Designing a nanobody against a tapeworm thioredoxin domain

How do you grip a surface where greasy side chains lie right beside acidic ones? Covering the first is favorable, but burying the second without polar partners is costly. That is the problem at this site on a thioredoxin domain-containing protein from Hymenolepididae. Every structure and outcome here is computed, and none rests on a binding measurement.

The target sequence: MSVMLLRKVISLASRVPASAPQNAISFSVANFAKRTGIVHVQNYKEFKEICIDNEAPVIADFFASWCKPCAELSRRFDFLMEKYEDKVCLAKVDIDKVDEIISEYEILATPTVIAIKNGKEVSRFTGLKESEVIEKFIKEHTN

The starting nanobody: DVQLVESGGGLVQPGGSLRLSCAASESISSFIAMAWYRQGPGEQRELVAVIYRGGSTKYADSVKGRFTISRDNAKNMVYLLMSNLRPEDTAVYYCNRGADGPWGQGTQVTVSS

The predicted pose of the binder on its target:
């Protein structure tokens, strides 16, 4: 089993996984550089990898666990993403776990949803929206 | 719903100082941001200063270096210390958790010689 460059780039403290074959299936860096579908961001390092360094378009849903409308928005996104999961990344970002992004993206309220392309914000909305509005936002940012 | 009540406005001469207060009806310690806005005569409401939960602040260019936002979580208070006031700072000042209402009555600041 070889150690993949990706492990080093990700800067994992973990060593080689407890069982690790050969080329294993070797994945190119490009495979990890383009992530789509629903992803839960656990910390700022993952935020950079998933939302900033991602070659795919990103929709970042900034939420908090105490935010009631955030839960409903998340359910609407989950349903709508069935059509778009191979084209766009929906990154679910808990602001209590990734506190640094609050001032960085000037987040005043939750939920706030930001479209990111090539590491840069291109659009946003705040608050719960009807599913039709959410889907229009997804479609506008899936290329 | 949190109730936010502004106070501390008044009439002051150019170059003077005022400290505005915003009293919250519930704990503000978990609020992700608190902000001061102002609306001058015939103007749209504009963001003046923000304090984020982590302590970072941001100011409109027109007030940088003259205004200071702060908060006291134990007292559920947010403050705006305004120094070196100018006639252009004349406005009703509001505090809020977000960009949209509901808005309180605000507190009038008038800077005039």
């Amino acid at each position: 089993m070889s150690v993949m460059l990706l492990r080093k780039v990700i800067s994992l403290a973990s060593r080689v996984p407890a069982s690790a074959p050969q080329n294993a299936i070797s994945f190119s860096v490009a495979n990890f550089a383009k992530r789509t579908g629903i992803v839960h961001v656990q910390n700022y390092k993952e935020f950079k990898e998933i939302c900033i360094d991602n070659e795919a378009p990103v929709i970042a849903d900034f939420f908090a666990s105490w935010c009631k409308p955030c839960a409903e928005l998340s359910r609407r996104f989950d349903f709508l993403m069935e059509k778009y999961e191979d084209k766009v990344c929906l990154a679910k970002v808990d602001i209590d776990k990734v506190d640094e992004i609050i001032s960085e993206y000037e987040i005043l309220a939750t939920p706030t949803v930001i479209a990111i392309k090539n590491g840069k914000e291109v659009s946003r909305f705040t608050g719960l929206k009807e599913s039709e509005v959410i889907e229009k936002f997804i479609k506008e940012h899936t290329n | 719903d949190v109730q936010l009540v502004e106070s501390g406005g008044g009439l002051v001469q150019p170059g003077g100082s005022l400290r505005l207060s915003c009293a919250a009806s519930e704990s503000i310690s978990s609020f992700i941001a608190m902000a001061w806005y102002r609306q001058g005569p015939g103007e749209q409401r504009e963001l003046v200063a923000v304090i984020y939960r982590g302590g970072s602040t941001k100011y409109a260019d027109s007030v940088k270096g003259r205004f200071t936002i702060s908060r006291d979580n134990a007292k559920n208070m947010v403050y705006l210390l305004m120094s070196n006031l100018r006639p252009e700072d004349t406005a009703v000042y509001y505090c809020n958790r977000g960009a949209d209402g509901p808005w309180g009555q605000g507190t009038q600041v008038t800077v005039s010689s």

Residues are numbered sequentially along each chain, with no antibody scheme. At the outset, the binder's CDR1 lies against the target's Trp66, Ile95 and loop residues 107 to 109. CDR2 meets the target's Asp96, Glu106 and a short helix carrying Asp99, Ile102 and Ser103. All edits are in the binder, and each mutant is compared with the working design, the best so far.

1. We begin with A33W in CDR1 and G98S in CDR3. Ala33 rests on the target's Leu108, which Gly98 only grazes. The pair is predicted to be tolerated, ranking about level, so we keep the starting design. Trp33 reaches the target's Ile95, Ile102 and residues 107 to 109, while Ser98 finds no lasting partner. The pose shifts, and the binder's Ile32 leaves the target's Trp66 and Ala109, so gains and losses may cancel.

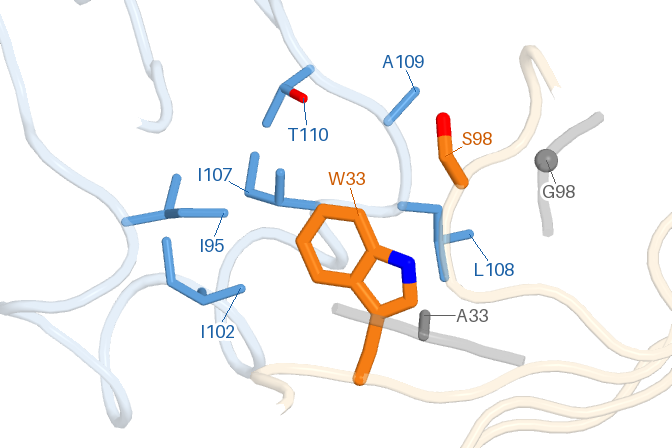
A33W and G98S, old side chains gray and new ones orange, with the target's Ile95, Ile102 and Leu108 in blue. Here and below, any dashes link polar atoms that lie close in one sampled model; the text follows the consensus of the predictions, so the two can differ.

2. Next come Y52T and G98T. Tyr52, in CDR2, lies against the target's Ile102, Ser103 and Glu106, and Gly98 brushes its Leu108. This mutant is predicted to be severely damaging, and no reliable pose emerges. Threonine probably cannot cover what the ring covered, though Thr98 may share the blame.

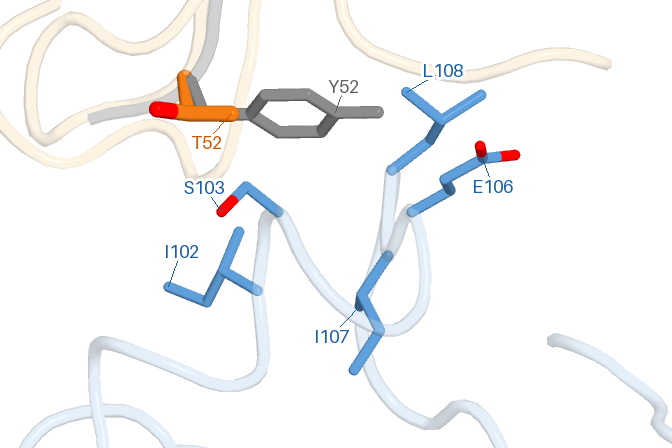
Y52T overlaid on the earlier pose, near the target's Ile102, Ser103 and Glu106.

3. G54P changes a CDR2 glycine that just skims the target's Asp99. The edit is predicted to be advantageous, and gives us a new working design. Pro54 settles against the target's Asp99, Ile102 and Ser103. The binder's Arg53 also gains contact with that Ile102, and its Ser56 hydrogen-bonds to that Ser103. Proline plausibly both adds surface against the helix and stiffens the loop.

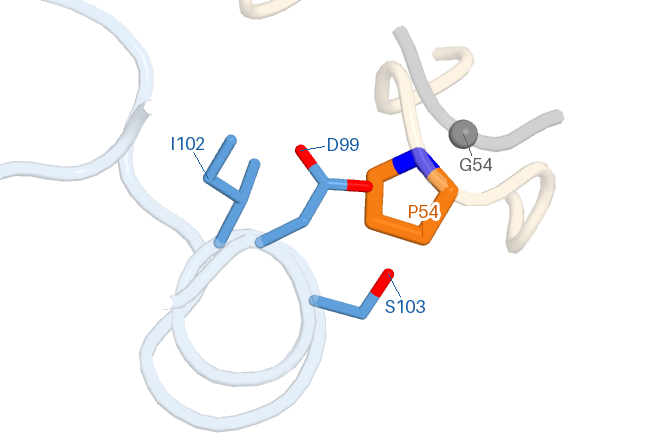
G54P beside the target's Asp99, Ile102 and Ser103.

4. Now take Y52W with G101Y. Tyr52 currently touches the target's Ile102, Glu106, Ile107 and Leu108, while Gly101, in CDR3, has no steady partner. Together they are predicted to be damaging, and we keep neither. Trp52 hydrogen-bonds to the backbone of the target's Ile107, but Tyr101 stays unengaged. The binder's Arg53 and Pro54 lose the target's Ile102 and Ser103, respectively, so the larger ring may unsettle its neighbors here.

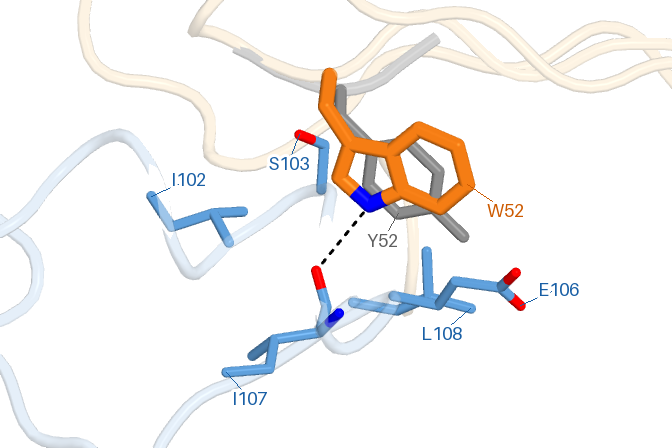
Y52W with the target's Ile102, Ser103, Glu106 and Ile107.

5. S30I and I32P both lie in CDR1. Ser30 makes no stable contact, whereas Ile32 spans the target's Trp66, Ile95, Ile102 and residues 107 to 109. The combination is predicted to be advantageous and becomes the working design. Ile30 and the binder's Phe31 now press on the target's Trp66, and Pro32 keeps most of the old contacts. Covering that indole with nonpolar groups is a likely benefit, though we cannot separate the edits.

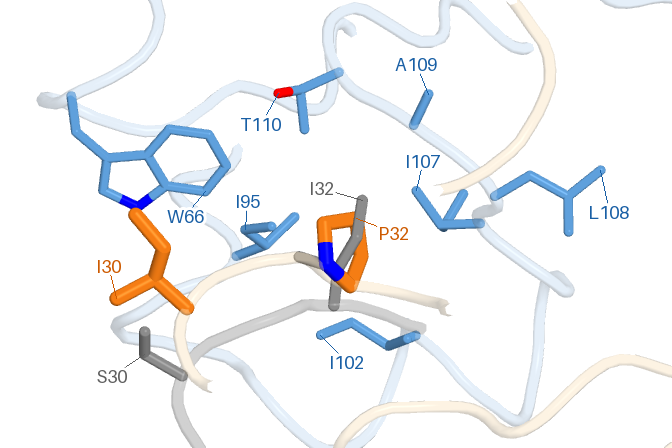
I32P and S30I near the target's Trp66, Ile95 and Ile102.

6. Consider Y52F and R53Y. Tyr52 sits on the target's Ile102 and residues 106 to 108. Arg53 forms salt bridges with the target's Asp96 and Asp99, hydrogen-bonds to its Ile95 backbone and touches its Ile102. The change is predicted to be highly damaging, leaving no trustworthy pose. Losing the positive charge seems likelier to matter than losing a hydroxyl, but neither is tested alone.

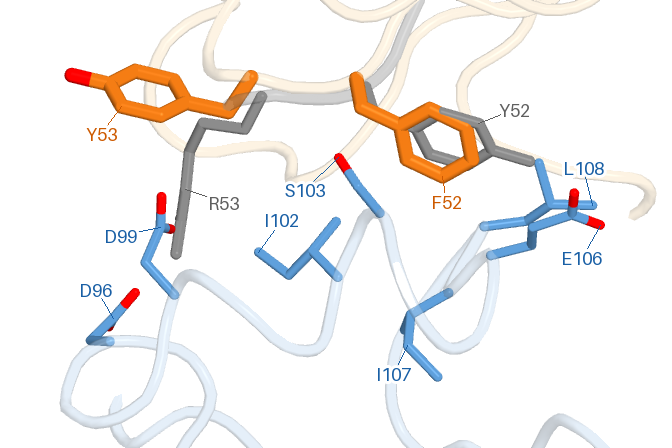
Y52F and R53Y superimposed on the earlier pose, near the target's Asp96, Asp99 and Ile102.

7. This mutant combines A33G, Y52W, S56D and G101Y. On the target, Ala33 touches Leu108, Tyr52 covers Ile102 and residues 106 to 108, and Ser56 hydrogen-bonds to Ser103. Gly101 is unengaged. The set is predicted to be advantageous, and we carry all four forward. Gly33 hardly touches the target, Trp52 bonds to the backbone of the target's Ile107, and Asp56 keeps the bond to its Ser103. CDR3 joins in: Tyr101 and the binder's Asp100 both lean on the target's Ala109, and hydrogen-bond to its Thr110 backbone and Thr126, respectively. Two of these edits were damaging in mutant 4, so context matters. Perhaps Gly33 or the altered CDR1 lets them settle differently.

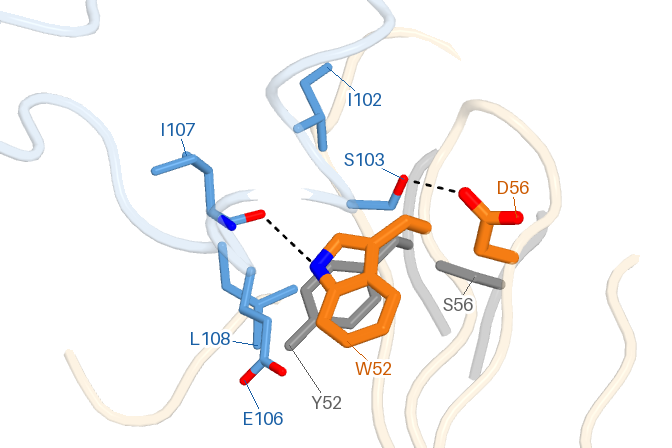
Y52W and S56D with the target's Ile102, Ser103, Glu106 and Ile107.

8. Here we have F31I, P32V, D56Y and D100N. On the target, Phe31 touches Trp66, Pro32 covers the nonpolar patch beside it, Asp56 bonds to Ser103, and Asp100 contacts Ala109 and Thr126. These edits are predicted to be strongly damaging. Ile31 leaves the target's Trp66, Val32 loses its Ile102, and Tyr56 moves to its Asp99. Asn100 makes only glancing contact, and the binder's Arg53 loses a salt bridge and its backbone bond. New contacts elsewhere apparently cannot compensate.

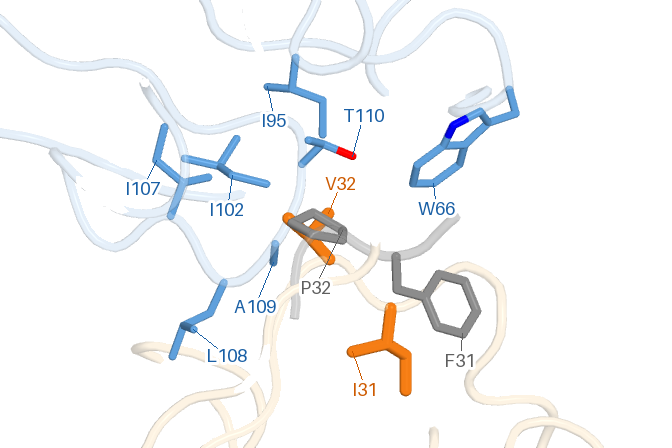
P32V and F31I near the target's Trp66, Ile95 and Leu108.

9. G33Q comes paired with W52G. Gly33 grazes the target's Leu108, and Trp52 lies across its Ile102, Ser103 and Glu106 while bonding to its Ile107 backbone. The swap is predicted to be very damaging, and the model cannot place the binder with confidence. Removing the indole probably leaves a gap that Gln33 does not fill.

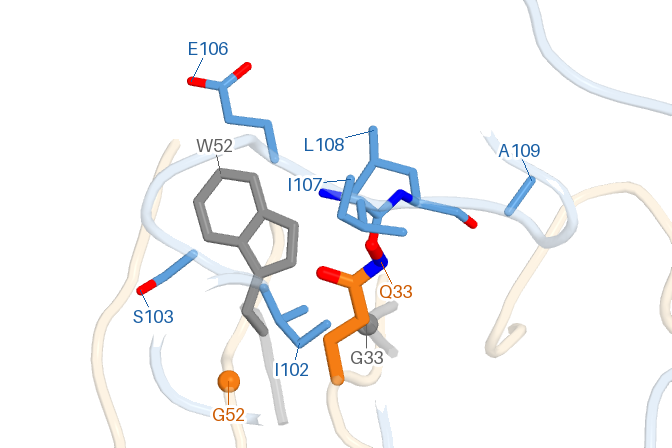
W52G and G33Q near the target's Ile102, Glu106 and Leu108.

10. Now try I30F, W52L, G98V and Y101I. On the target, Ile30 touches Trp66, Trp52 spans the helix and Ile107, Gly98 skims Leu108, and Tyr101 holds Ala109 and Thr110. The group is predicted to be severely damaging, with no dependable pose. Leucine and isoleucine side chains cannot hydrogen-bond as the rings can, which may contribute, but no single edit can be blamed.

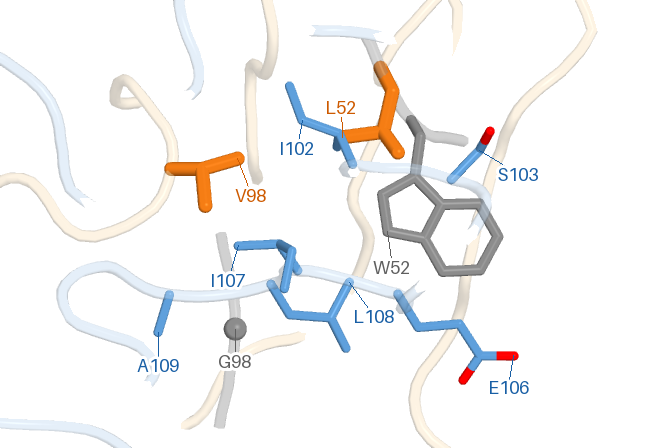
W52L and G98V near the target's Ile102, Ile107 and Leu108.

11. Next are P32W, G33W, R53F and D100Q. On the target, Pro32 fits among Trp66, Ile95, Ile102, Ile107 and Leu108, Gly33 brushes Leu108, Arg53 pairs with both aspartates, and Asp100 bonds to Thr126. Their joint effect is predicted to be highly damaging, and no convincing complex forms. Crowding and lost salt bridges are both plausible causes, although Trp33 was tolerated in mutant 1.

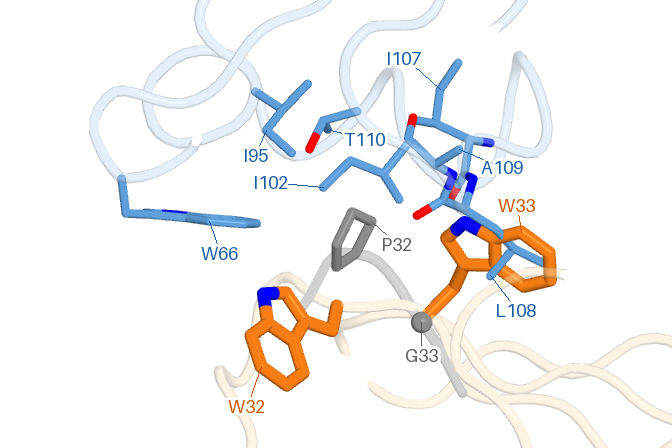
P32W and G33W placed on the earlier pose, near the target's Trp66, Ile95 and Leu108.

12. R53P replaces the arginine that engages the target's Asp96, Asp99 and Ile95 backbone. Even alone, it is predicted to be severely damaging, and yields no reliable pose. Proline offers the acids no charge or hydrogen-bond donor, and it may also distort the loop.

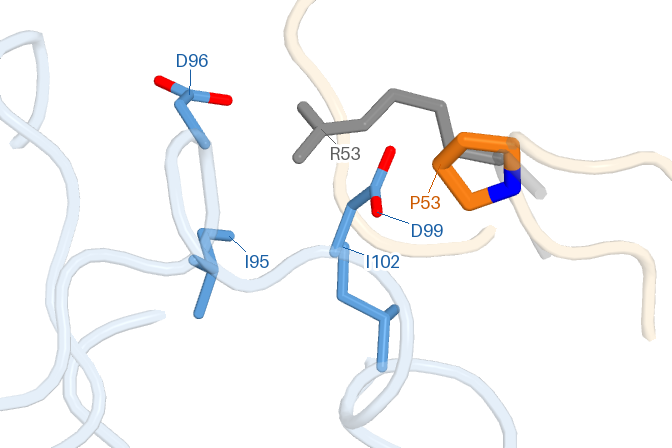
R53P beside the target's Ile95, Asp96 and Asp99.

13. P32F changes the proline nestled among the target's Trp66, Ile95, Ile102, Ile107 and Leu108. Phenylalanine here is predicted to be very damaging, leaving the binder's placement uncertain. Since both isoleucine and proline fit, the aromatic ring is probably too bulky.

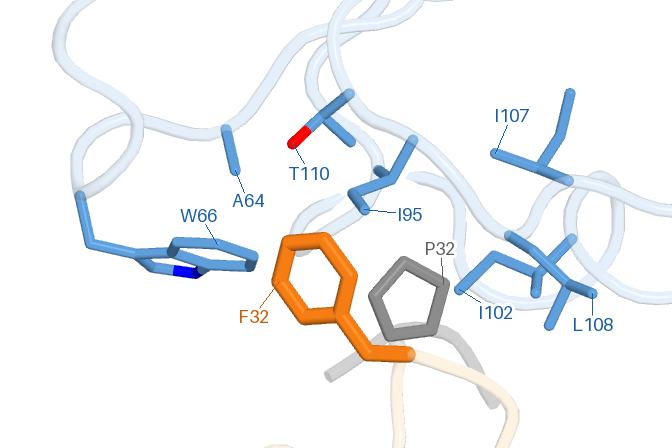
P32F overlaid on the earlier pose, among the target's Trp66, Ile95, Ile102 and Ile107.

14. D56L and D100Q replace aspartates that hydrogen-bond to the target's Ser103 and Thr126, respectively. The pair is predicted to be strongly damaging. Leu56 still touches the target's Ser103 and Gln100 its Ala109, but both hydrogen bonds vanish, and the binder's Val50, Trp52 and Pro54 each lose a contact. Mere touching seems a poor substitute for those bonds.

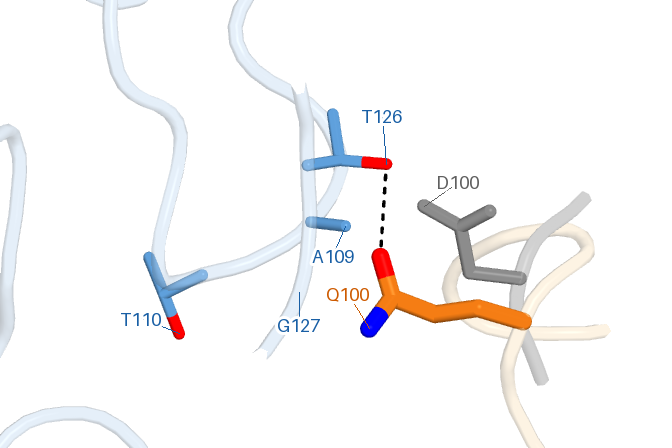
D100Q near the target's Ala109, Thr110 and Thr126.

15. Y101S shrinks the residue that rests on the target's Ala109 and bonds to its Thr110 backbone. This one edit is predicted to be highly damaging. Ser101 finds no steady partner, and the binder's Asp100 loses the target's Ala109 and Thr126. The tyrosine likely supplies reach and also holds its neighbor in place.

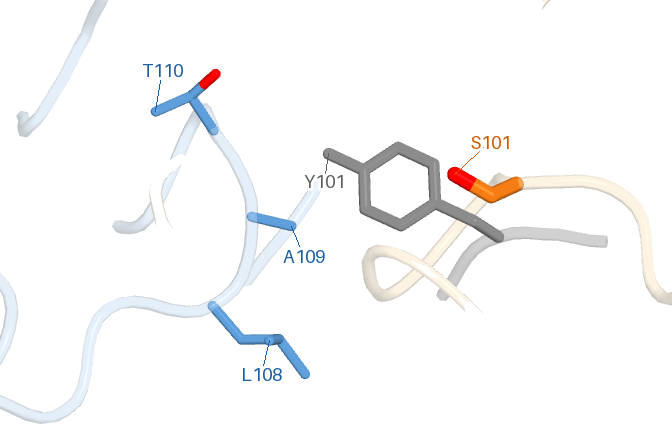
Y101S beside the target's Leu108, Ala109 and Thr110.

16. V50H and R53I alter CDR2, where Val50 touches the target's Leu108 and Arg53 bridges its Asp96 and Asp99. This mutant is predicted to be severely damaging, with no credible pose. Uncompensated acids would explain that, though the larger, polar His50 may contribute.

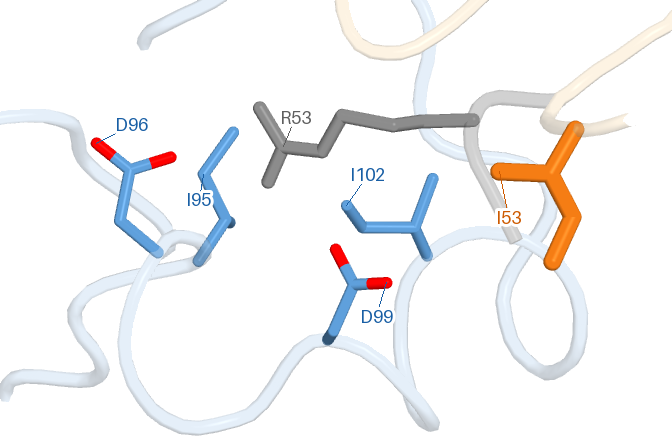
R53I set on the earlier pose, near the target's Asp96, Asp99 and Ile102.

The best design overall is mutant 7, carrying S30I, I32P, A33G, Y52W, G54P, S56D and G101Y. It is predicted to be far better than the start, and its interface is modelled with confidence.

Its sequence: DVQLVESGGGLVQPGGSLRLSCAASESISIFPGMAWYRQGPGEQRELVAVIWRPGDTKYADSVKGRFTISRDNAKNMVYLLMSNLRPEDTAVYYCNRGADYPWGQGTQVTVSS

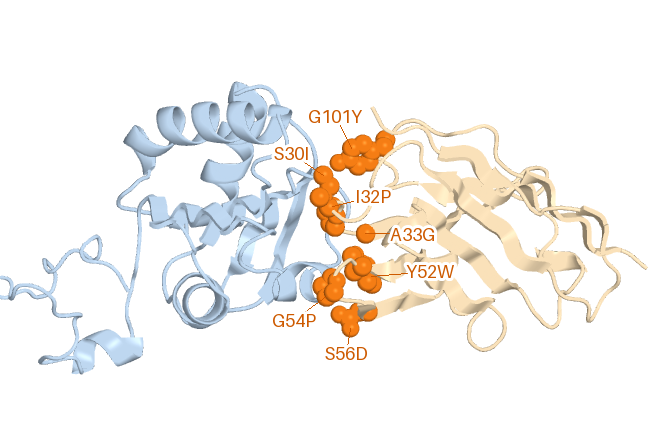
The final complex, target pale blue and binder pale orange, with side chains that differ from the start as orange spheres.

So what does this target want? The predictions favor nonpolar binder residues at 30 and 31 over the target's Trp66, and a compact one, such as proline, at 32. In CDR2, they favor a large aromatic at 52, proline at 54 against the helix, and Arg53 facing the target's Asp96 and Asp99. The binder's Val50 on the target's Leu108 and Lys58 paired with its Glu106 also feature, though neither is tested alone. Around the edge, the predictions favor hydrogen-bonding side chains: the binder's Asp56 to the target's Ser103, Asp100 to its Thr126, and Tyr101 to its Thr110 backbone.

They argue against an aromatic at binder position 32, replacing Arg53 with an uncharged residue, and shrinking Tyr101 once it is engaged. Small or aliphatic residues at 52 also look unfavorable, although those always come with other edits.